Biochemist: A tryptophan sits on a strand at one end of this site, on a PaaI family thioesterase from Betaproteobacteria. The target sequence is: MAHWSAELVRVAPGLCEVALDYSERVTQQQGGFHGGAIGALADIAGGYAALTVIPEGMEVTTVEYKINFLSAHVGGRLLATGRVLKAGKRIIVTTAEVEHIDDQGQRTACALMQQTLAPVAKRY

The starting 66-residue minibinder is: DDEKLERLAENLRIILKFAAEAADNPDDSDLFREAIKKLREYADKKGLSDRFFPRAFFALLEALAQ

In silico complex, binder last:
Amino acid sequence: MAHWSAELVRVAPGLCEVALDYSERVTQQQGGFHGGAIGALADIAGGYAALTVIPEGMEVTTVEYKINFLSAHVGGRLLATGRVLKAGKRIIVTTAEVEHIDDQGQRTACALMQQTLAPVAKRY
Amino acid sequence: DDEKLERLAENLRIILKFAAEAADNPDDSDLFREAIKKLREYADKKGLSDRFFPRAFFALLEALAQ
Repeated sequence: MAHWSAELVRVAPGLCEVALDYSERVTQQQGGFHGGAIGALADIAGGYAALTVIPEGMEVTTVEYKINFLSAHVGGRLLATGRVLKAGKRIIVTTAEVEHIDDQGQRTACALMQQTLAPVAKRY
Repeated sequence: DDEKLERLAENLRIILKFAAEAADNPDDSDLFREAIKKLREYADKKGLSDRFFPRAFFALLEALAQ
């Protein structure tokens, strides 16, 4: 039986760090589901980091990103750290580094994402 | 400013909690899928489907529900 727990670790100007705990019973051996979760977590961390540096009344749309999957893991905790590299008028560039933390606290790099976003006016 | 950061943090905490709880109840897959369908329809109706927030949130839900 799989159990998920997700939390915001911290947020600050230009920074968003989120964690995802995963208790696996046997459901994920081939990495496809892990790749999706790793990518989604990186996406959120980077995008929310961008939201911290734009004015209220604005939001962002993703122009593009590239992700490199560095290793595959099952179980444990994923920690995604999103940071703003540059915040321009027309584009914002972020990185998100995803680490896996095992039950012993050992950290291994899982993925690195670079994301380009554009500030746009909120419609809601 | 600190109030904007707190609003973003609270918004994100709520979203993360919802996504994790939805993923923990896979036995209700029809109910979960219908809720996601309704949220996507709402985002489309409001012209928000390309915006980072609804796109990234739906991607997270989909990844965790599989």

How does it sit?

Structural biologist: All structures and outcomes here come from computation, not measurement. The binder's first helix runs from the target's E56, past Y48, to that tryptophan, W4. Its third follows the target helix bearing A40, D43 and I44.

Biochemist: The first round changes the binder by K4->R/D24->N. K4 hydrogen-bonds to the backbone of target T52 and I54, and D24 lies against target H3 and W4. What happens?

Structural biologist: It is a predicted gain, and both are kept. R4 bonds to the target backbone at L51 and I54 and adds a salt bridge with E56, while N24 preserves the old contacts. Arginine's reach may help, though neither replacement is tested alone.

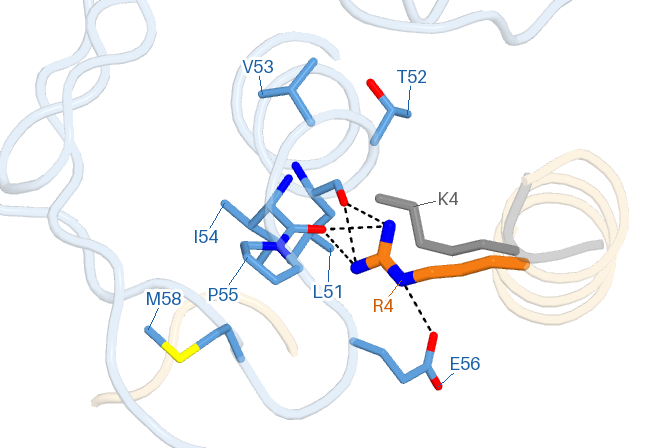
K4->R near target L51, I54 and E56, with the old side chain gray, the new one orange and target residues blue. The close-ups each come from a single predicted structure, whose polar contacts are dashed; only those that persist from model to model count as bonds in the text.

Biochemist: Next is L5->T/R13->I/K46->E/F52->N. L5 touches target A12, P13 and T52, R13 meets target L8, and K46 grazes R123. F52 nestles among target D43, I44, G47, Y48, L51 and V60.

Structural biologist: That ranks worse. N52 hydrogen-bonds to target V60 and T62 but gives up most of the ring's packing, and T5 loses P13 and T52. Reduced nonpolar burial is a plausible cause.

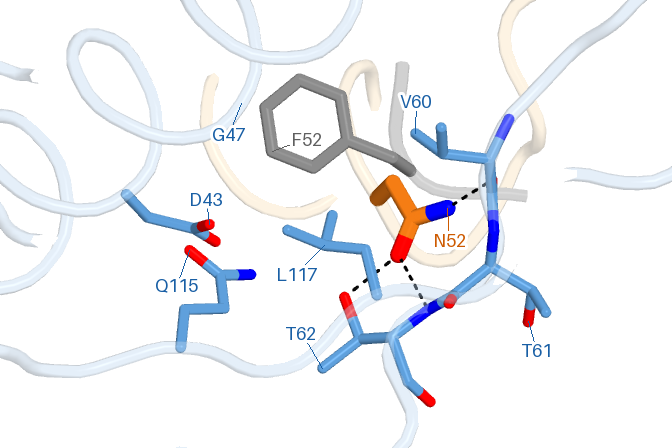
F52->N amid target D43, G47, V60 and T62.

Biochemist: And D50->G/A65->S? Loop residue D50 only brushes target T61, and A65 has no lasting contact.

Structural biologist: The pair is expected to reduce affinity. G50 gains a backbone hydrogen bond to target E59, but binder R51 loses V120 and A121, and F52 loses I44. The loop may settle differently.

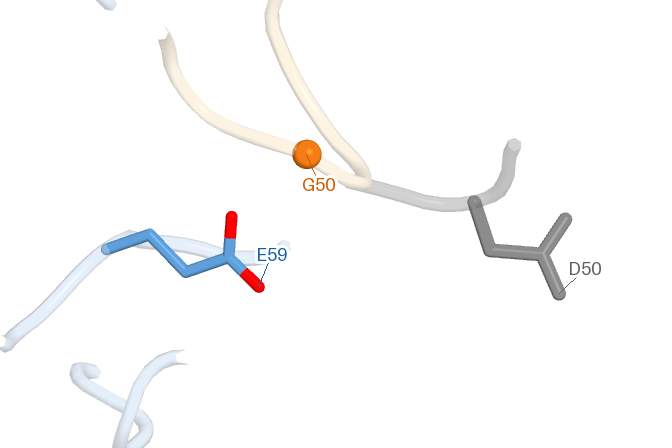
D50->G beside target E59, with the old binder overlaid on the new pose.

Biochemist: What about L8->Q/L16->N/A20->S/Q66->M? Binder L8 rests on target L51 and T52, L16 on the strand residues A6, E7, L8 and V18, and A20 on W4. Q66 is free.

Structural biologist: A large predicted loss, with no reliable placement of the binder. Three nonpolar contact residues turn polar together, probably spoiling the first helix's binding face.

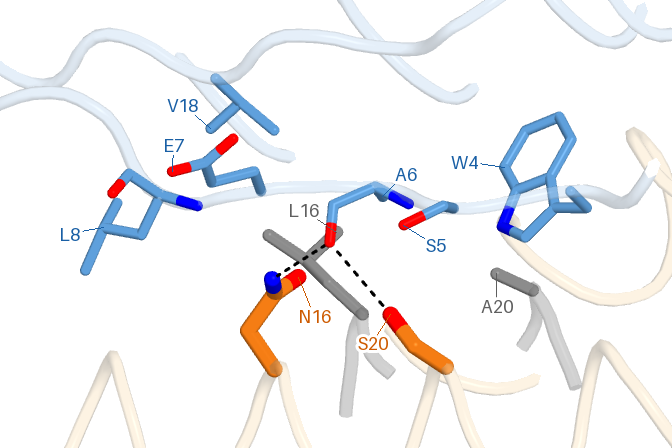
L16->N/A20->S by target W4, A6, L8 and V18.

Biochemist: Then A23->K/G47->Q, where A23 touches target W4 and the binder's G47 skims R123.

Structural biologist: This is expected to be a much weaker binder. K23 still meets W4, but binder A20 and N24 stop packing there, and Q47 hardly reaches target Y124. Lysine may crowd the tryptophan, or the loop may need glycine's flexibility.

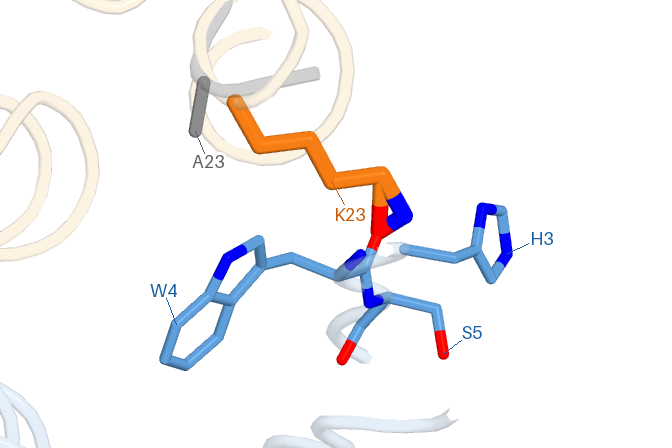
A23->K next to target H3, W4 and S5.

Biochemist: How does L16->N/A23->Y fare? These are the leucine covering target A6, L8 and V18 and the alanine on W4.

Structural biologist: It ranks far worse, and no trustworthy pose emerges. Burying asparagine against nonpolar side chains is probably costly, and tyrosine may be too bulky.

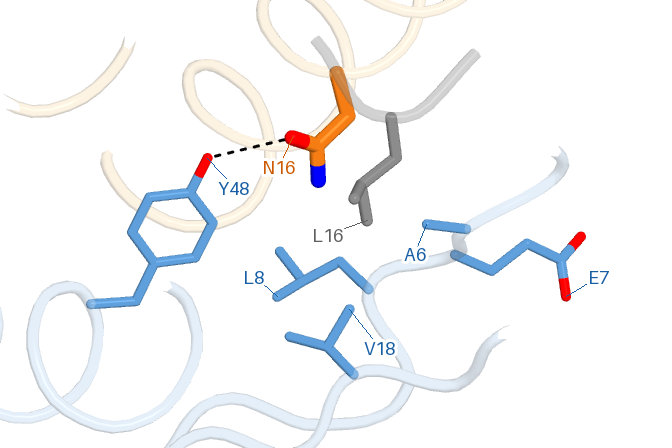
L16->N facing target A6, E7, L8 and V18.

Biochemist: Now L12->Y/G47->E. L12 leans on target Y48, and binder G47 has only its faint touch on R123.

Structural biologist: It is predicted to be strongly deleterious. Y12 reaches target L8, C16, Y48 and L51, and E47 meets K122 and Y124. Yet binder L8, A20 and R51 each lose a contact, so the larger residues may shift the binder.

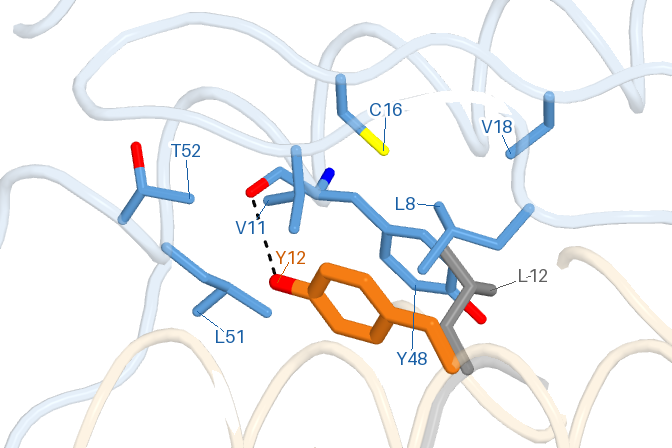
L12->Y among target L8, C16, Y48 and L51.

Biochemist: Take A20->V/S49->Q/D50->G/F52->W. A20 touches target W4, S49 and D50 contribute little contact, and F52 lies between the target's Y48 helix and V60.

Structural biologist: These are expected to enhance affinity, and all four join R4 and N24 in the best design so far. W52 keeps the packing, reaches target L117 and hydrogen-bonds to D43. V20 spreads over W4, S5 and A6, while Q49 and G50 engage Y124. Fuller packing probably helps, but the credit cannot be divided, and G50 was also in a losing pair.

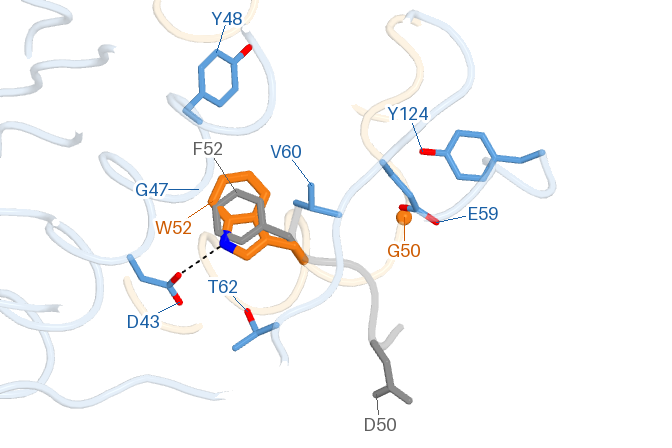
F52->W/D50->G with target D43, Y48, V60 and Y124.

Biochemist: From there, N11->H/L12->E/R13->Q/L64->F? N11 grazes target Y48, L12 sits on it, R13 touches target L8, and L64 contacts W4 and L20.

Structural biologist: The predicted loss is large, leaving no dependable pose. A carboxylate in leucine's nonpolar surroundings is one suspect among the four.

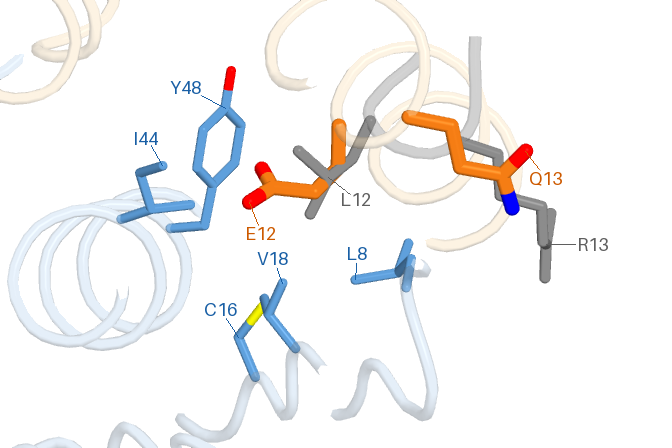
L12->E/R13->Q near target L8, V18 and Y48.

Biochemist: Consider L12->A/A56->N/F57->Y/A65->G. L12 contacts target Y48, A56 contacts D43, F57 contacts I44, and A65 has no steady partner.

Structural biologist: The design ranks much worse. A12 still touches Y48 and N56 adds I44, but Y57 comes away from the target and binder R4 loses its salt bridge. Alanine may underfill its space, and glycine may loosen the helix.

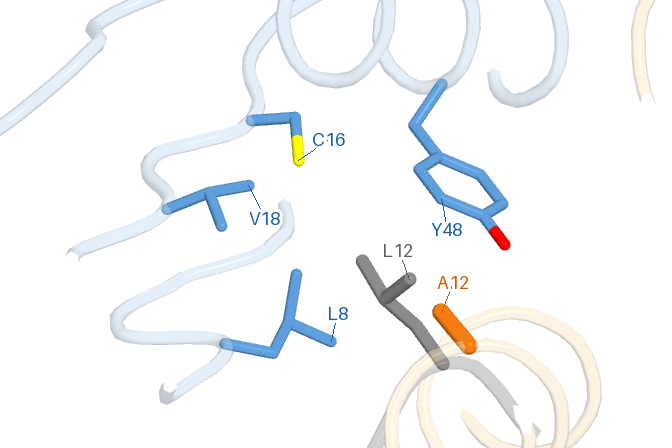
L12->A opposite target L8, C16, V18 and Y48.

Biochemist: What of Q49->I/G50->I/A56->K/L60->W? The first two engage target Y124, A56 touches D43, and L60 covers A40 and I44.

Structural biologist: Expect a far weaker binder. K56 forms a salt bridge with target D43, W60 adds L20 and A37, and I49 moves to L51. However, binder L8 leaves Y48 and A9 leaves V11. The extra bulk may displace the first helix.

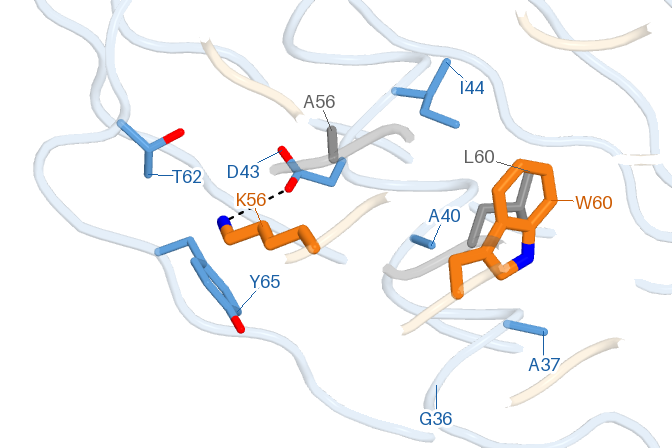
L60->W/A56->K along target A37, A40, D43 and I44.

Biochemist: Next, L5->K/L8->F/R51->S/A59->L. L5 touches target V11, A12 and T52, and binder L8 touches Y48 and T52. R51's backbone bonds to E59, and A59 brushes A40.

Structural biologist: Predicted affinity falls sharply. F8 adds target L51 and S51 bonds to T61, but K5 retains only V11 and the R4 salt bridge goes. The start of the first helix probably fits less snugly.

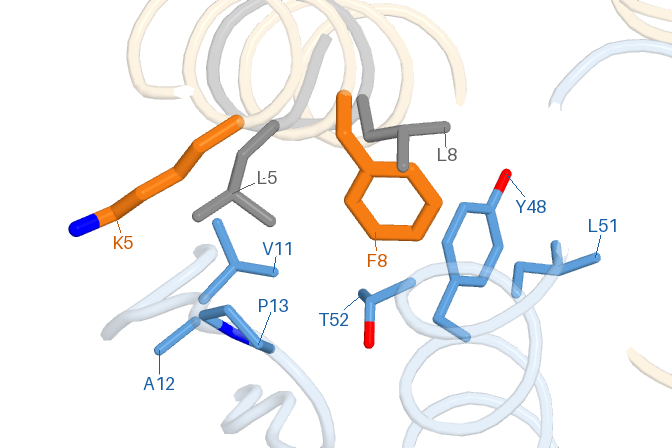
L8->F/L5->K by target V11, A12, Y48 and T52.

Biochemist: And L12->E/N24->R? L12 lies on target Y48, while N24 packs against H3 and W4 and bonds to the latter's backbone.

Structural biologist: The combination is predicted to be highly deleterious. R24 holds no stable contact. E12 sits against target L8 and Y48, where shedding water is likely costly, and binder L8 loses Y48.

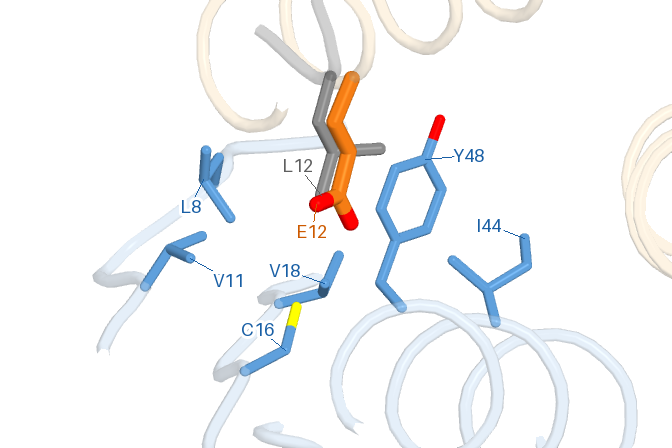
L12->E between target L8, I44 and Y48.

Biochemist: How about L48->V/L60->F? The binder's L48 lightly touches target Y48, L51 and Y124, and L60 rests on A40 and I44.

Structural biologist: It ranks worse. F60 adds target L20, but V48 loses touch, and binder G47 and Q49 let go of Y124. A disturbed loop may outweigh the added packing.

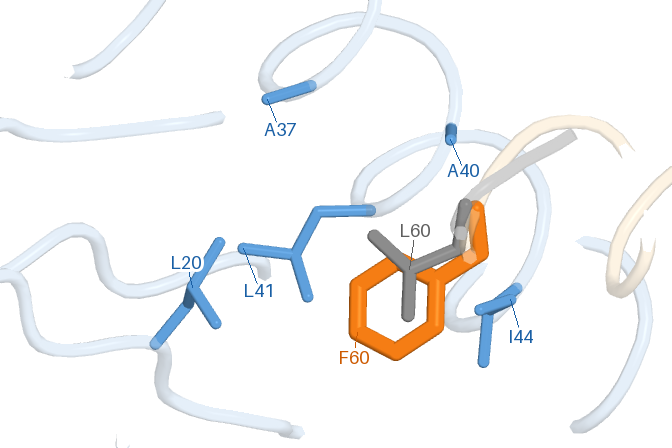
L60->F near target L20, A40 and I44.

Biochemist: Then L8->I/A59->S. Binder L8 packs against target Y48 and T52, with a backbone bond to Y48, and A59 just reaches A40.

Structural biologist: That is a predicted loss. I8 keeps the packing without the hydrogen bond, S59 stays marginal, and the R4 salt bridge disappears. Isoleucine's branching near the backbone may fit less well.

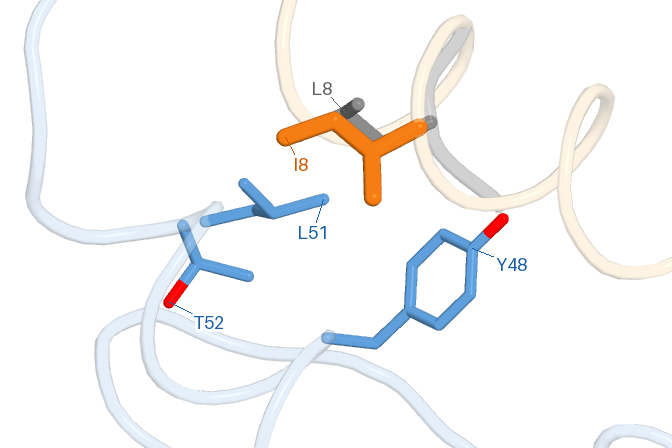
L8->I against target Y48, L51 and T52.

Biochemist: And R4->P/L8->I? R4 bonds to the backbone of target L51 and I54 and pairs with E56, while binder L8 meets Y48 and T52.

Structural biologist: A weaker binder is expected. P4 merely touches E56, since proline can supply neither those hydrogen bonds nor the charge. I8 adds target L51 but again lacks the Y48 bond, so both may contribute.

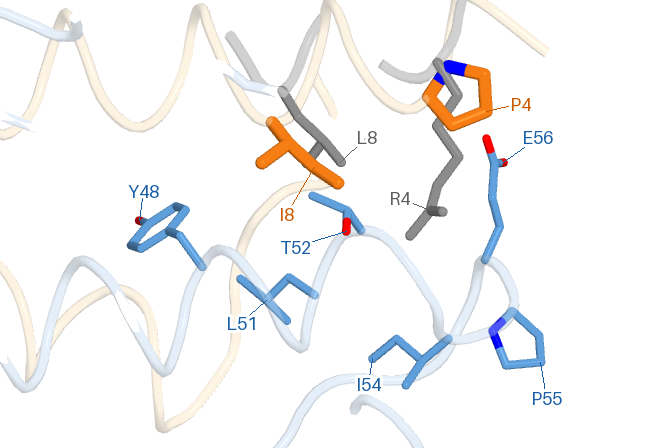
R4->P/L8->I with target Y48, L51, I54 and E56.

Biochemist: What happens with R7->E/F57->L/A63->N/Q66->P? R7 forms a salt bridge with target E56, and F57 touches I44. A63 lies on target G36 and A37 with a backbone bond to H34, and Q66 is free.

Structural biologist: They are expected to reduce affinity greatly. E7 and L57 lose their contacts, N63 drops the H34 bond, and R4's salt bridge goes too. Putting an acid near E56 plausibly costs both ion pairs.

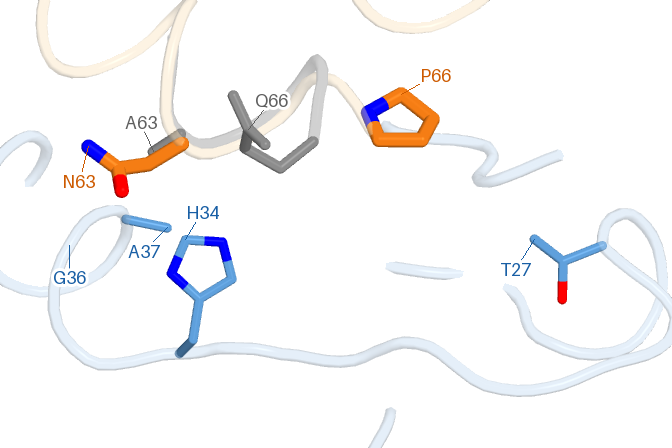
A63->N/Q66->P near target H34, G36 and A37.

Biochemist: Which design comes out best overall?

Structural biologist: The one carrying K4->R/A20->V/D24->N/S49->Q/D50->G/F52->W. It ranks far better than the start, with a confidently predicted interface. Its sequence is: DDERLERLAENLRIILKFAVEAANNPDDSDLFREAIKKLREYADKKGLQGRWFPRAFFALLEALAQ

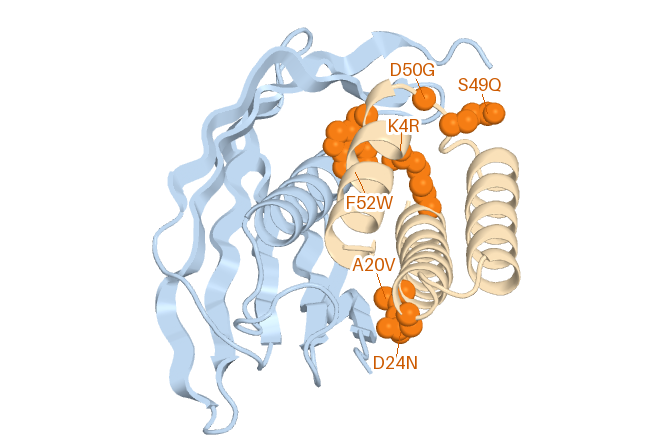
The final complex, with the target pale blue, the binder pale orange and side chains that differ from the start as orange spheres.

Biochemist: So what does this target want from a binder?

Structural biologist: The predictions favor a large aromatic, here tryptophan, at binder position 52, between the target's D43, Y48 and V60. They favor leucines at 5, 8, 12 and 16 along the target's nonpolar patch from T52 through Y48 to L8. Around target W4, they favor compact residues: valine at 20, alanine at 23 and asparagine at 24.

Arginines at binder positions 4 and 7 complement target E56, and R55, never varied, pairs with D43. Binder F57 and L60 cover I44, while a loop with G47, Q49 and G50 meets Y124.

The predictions disfavor polar or charged residues in place of those leucines, an acid near target E56, and extra bulk at binder 12, 23, 47 or 60, even when it adds contacts. Every round combines replacements, so each single-position preference remains an inference.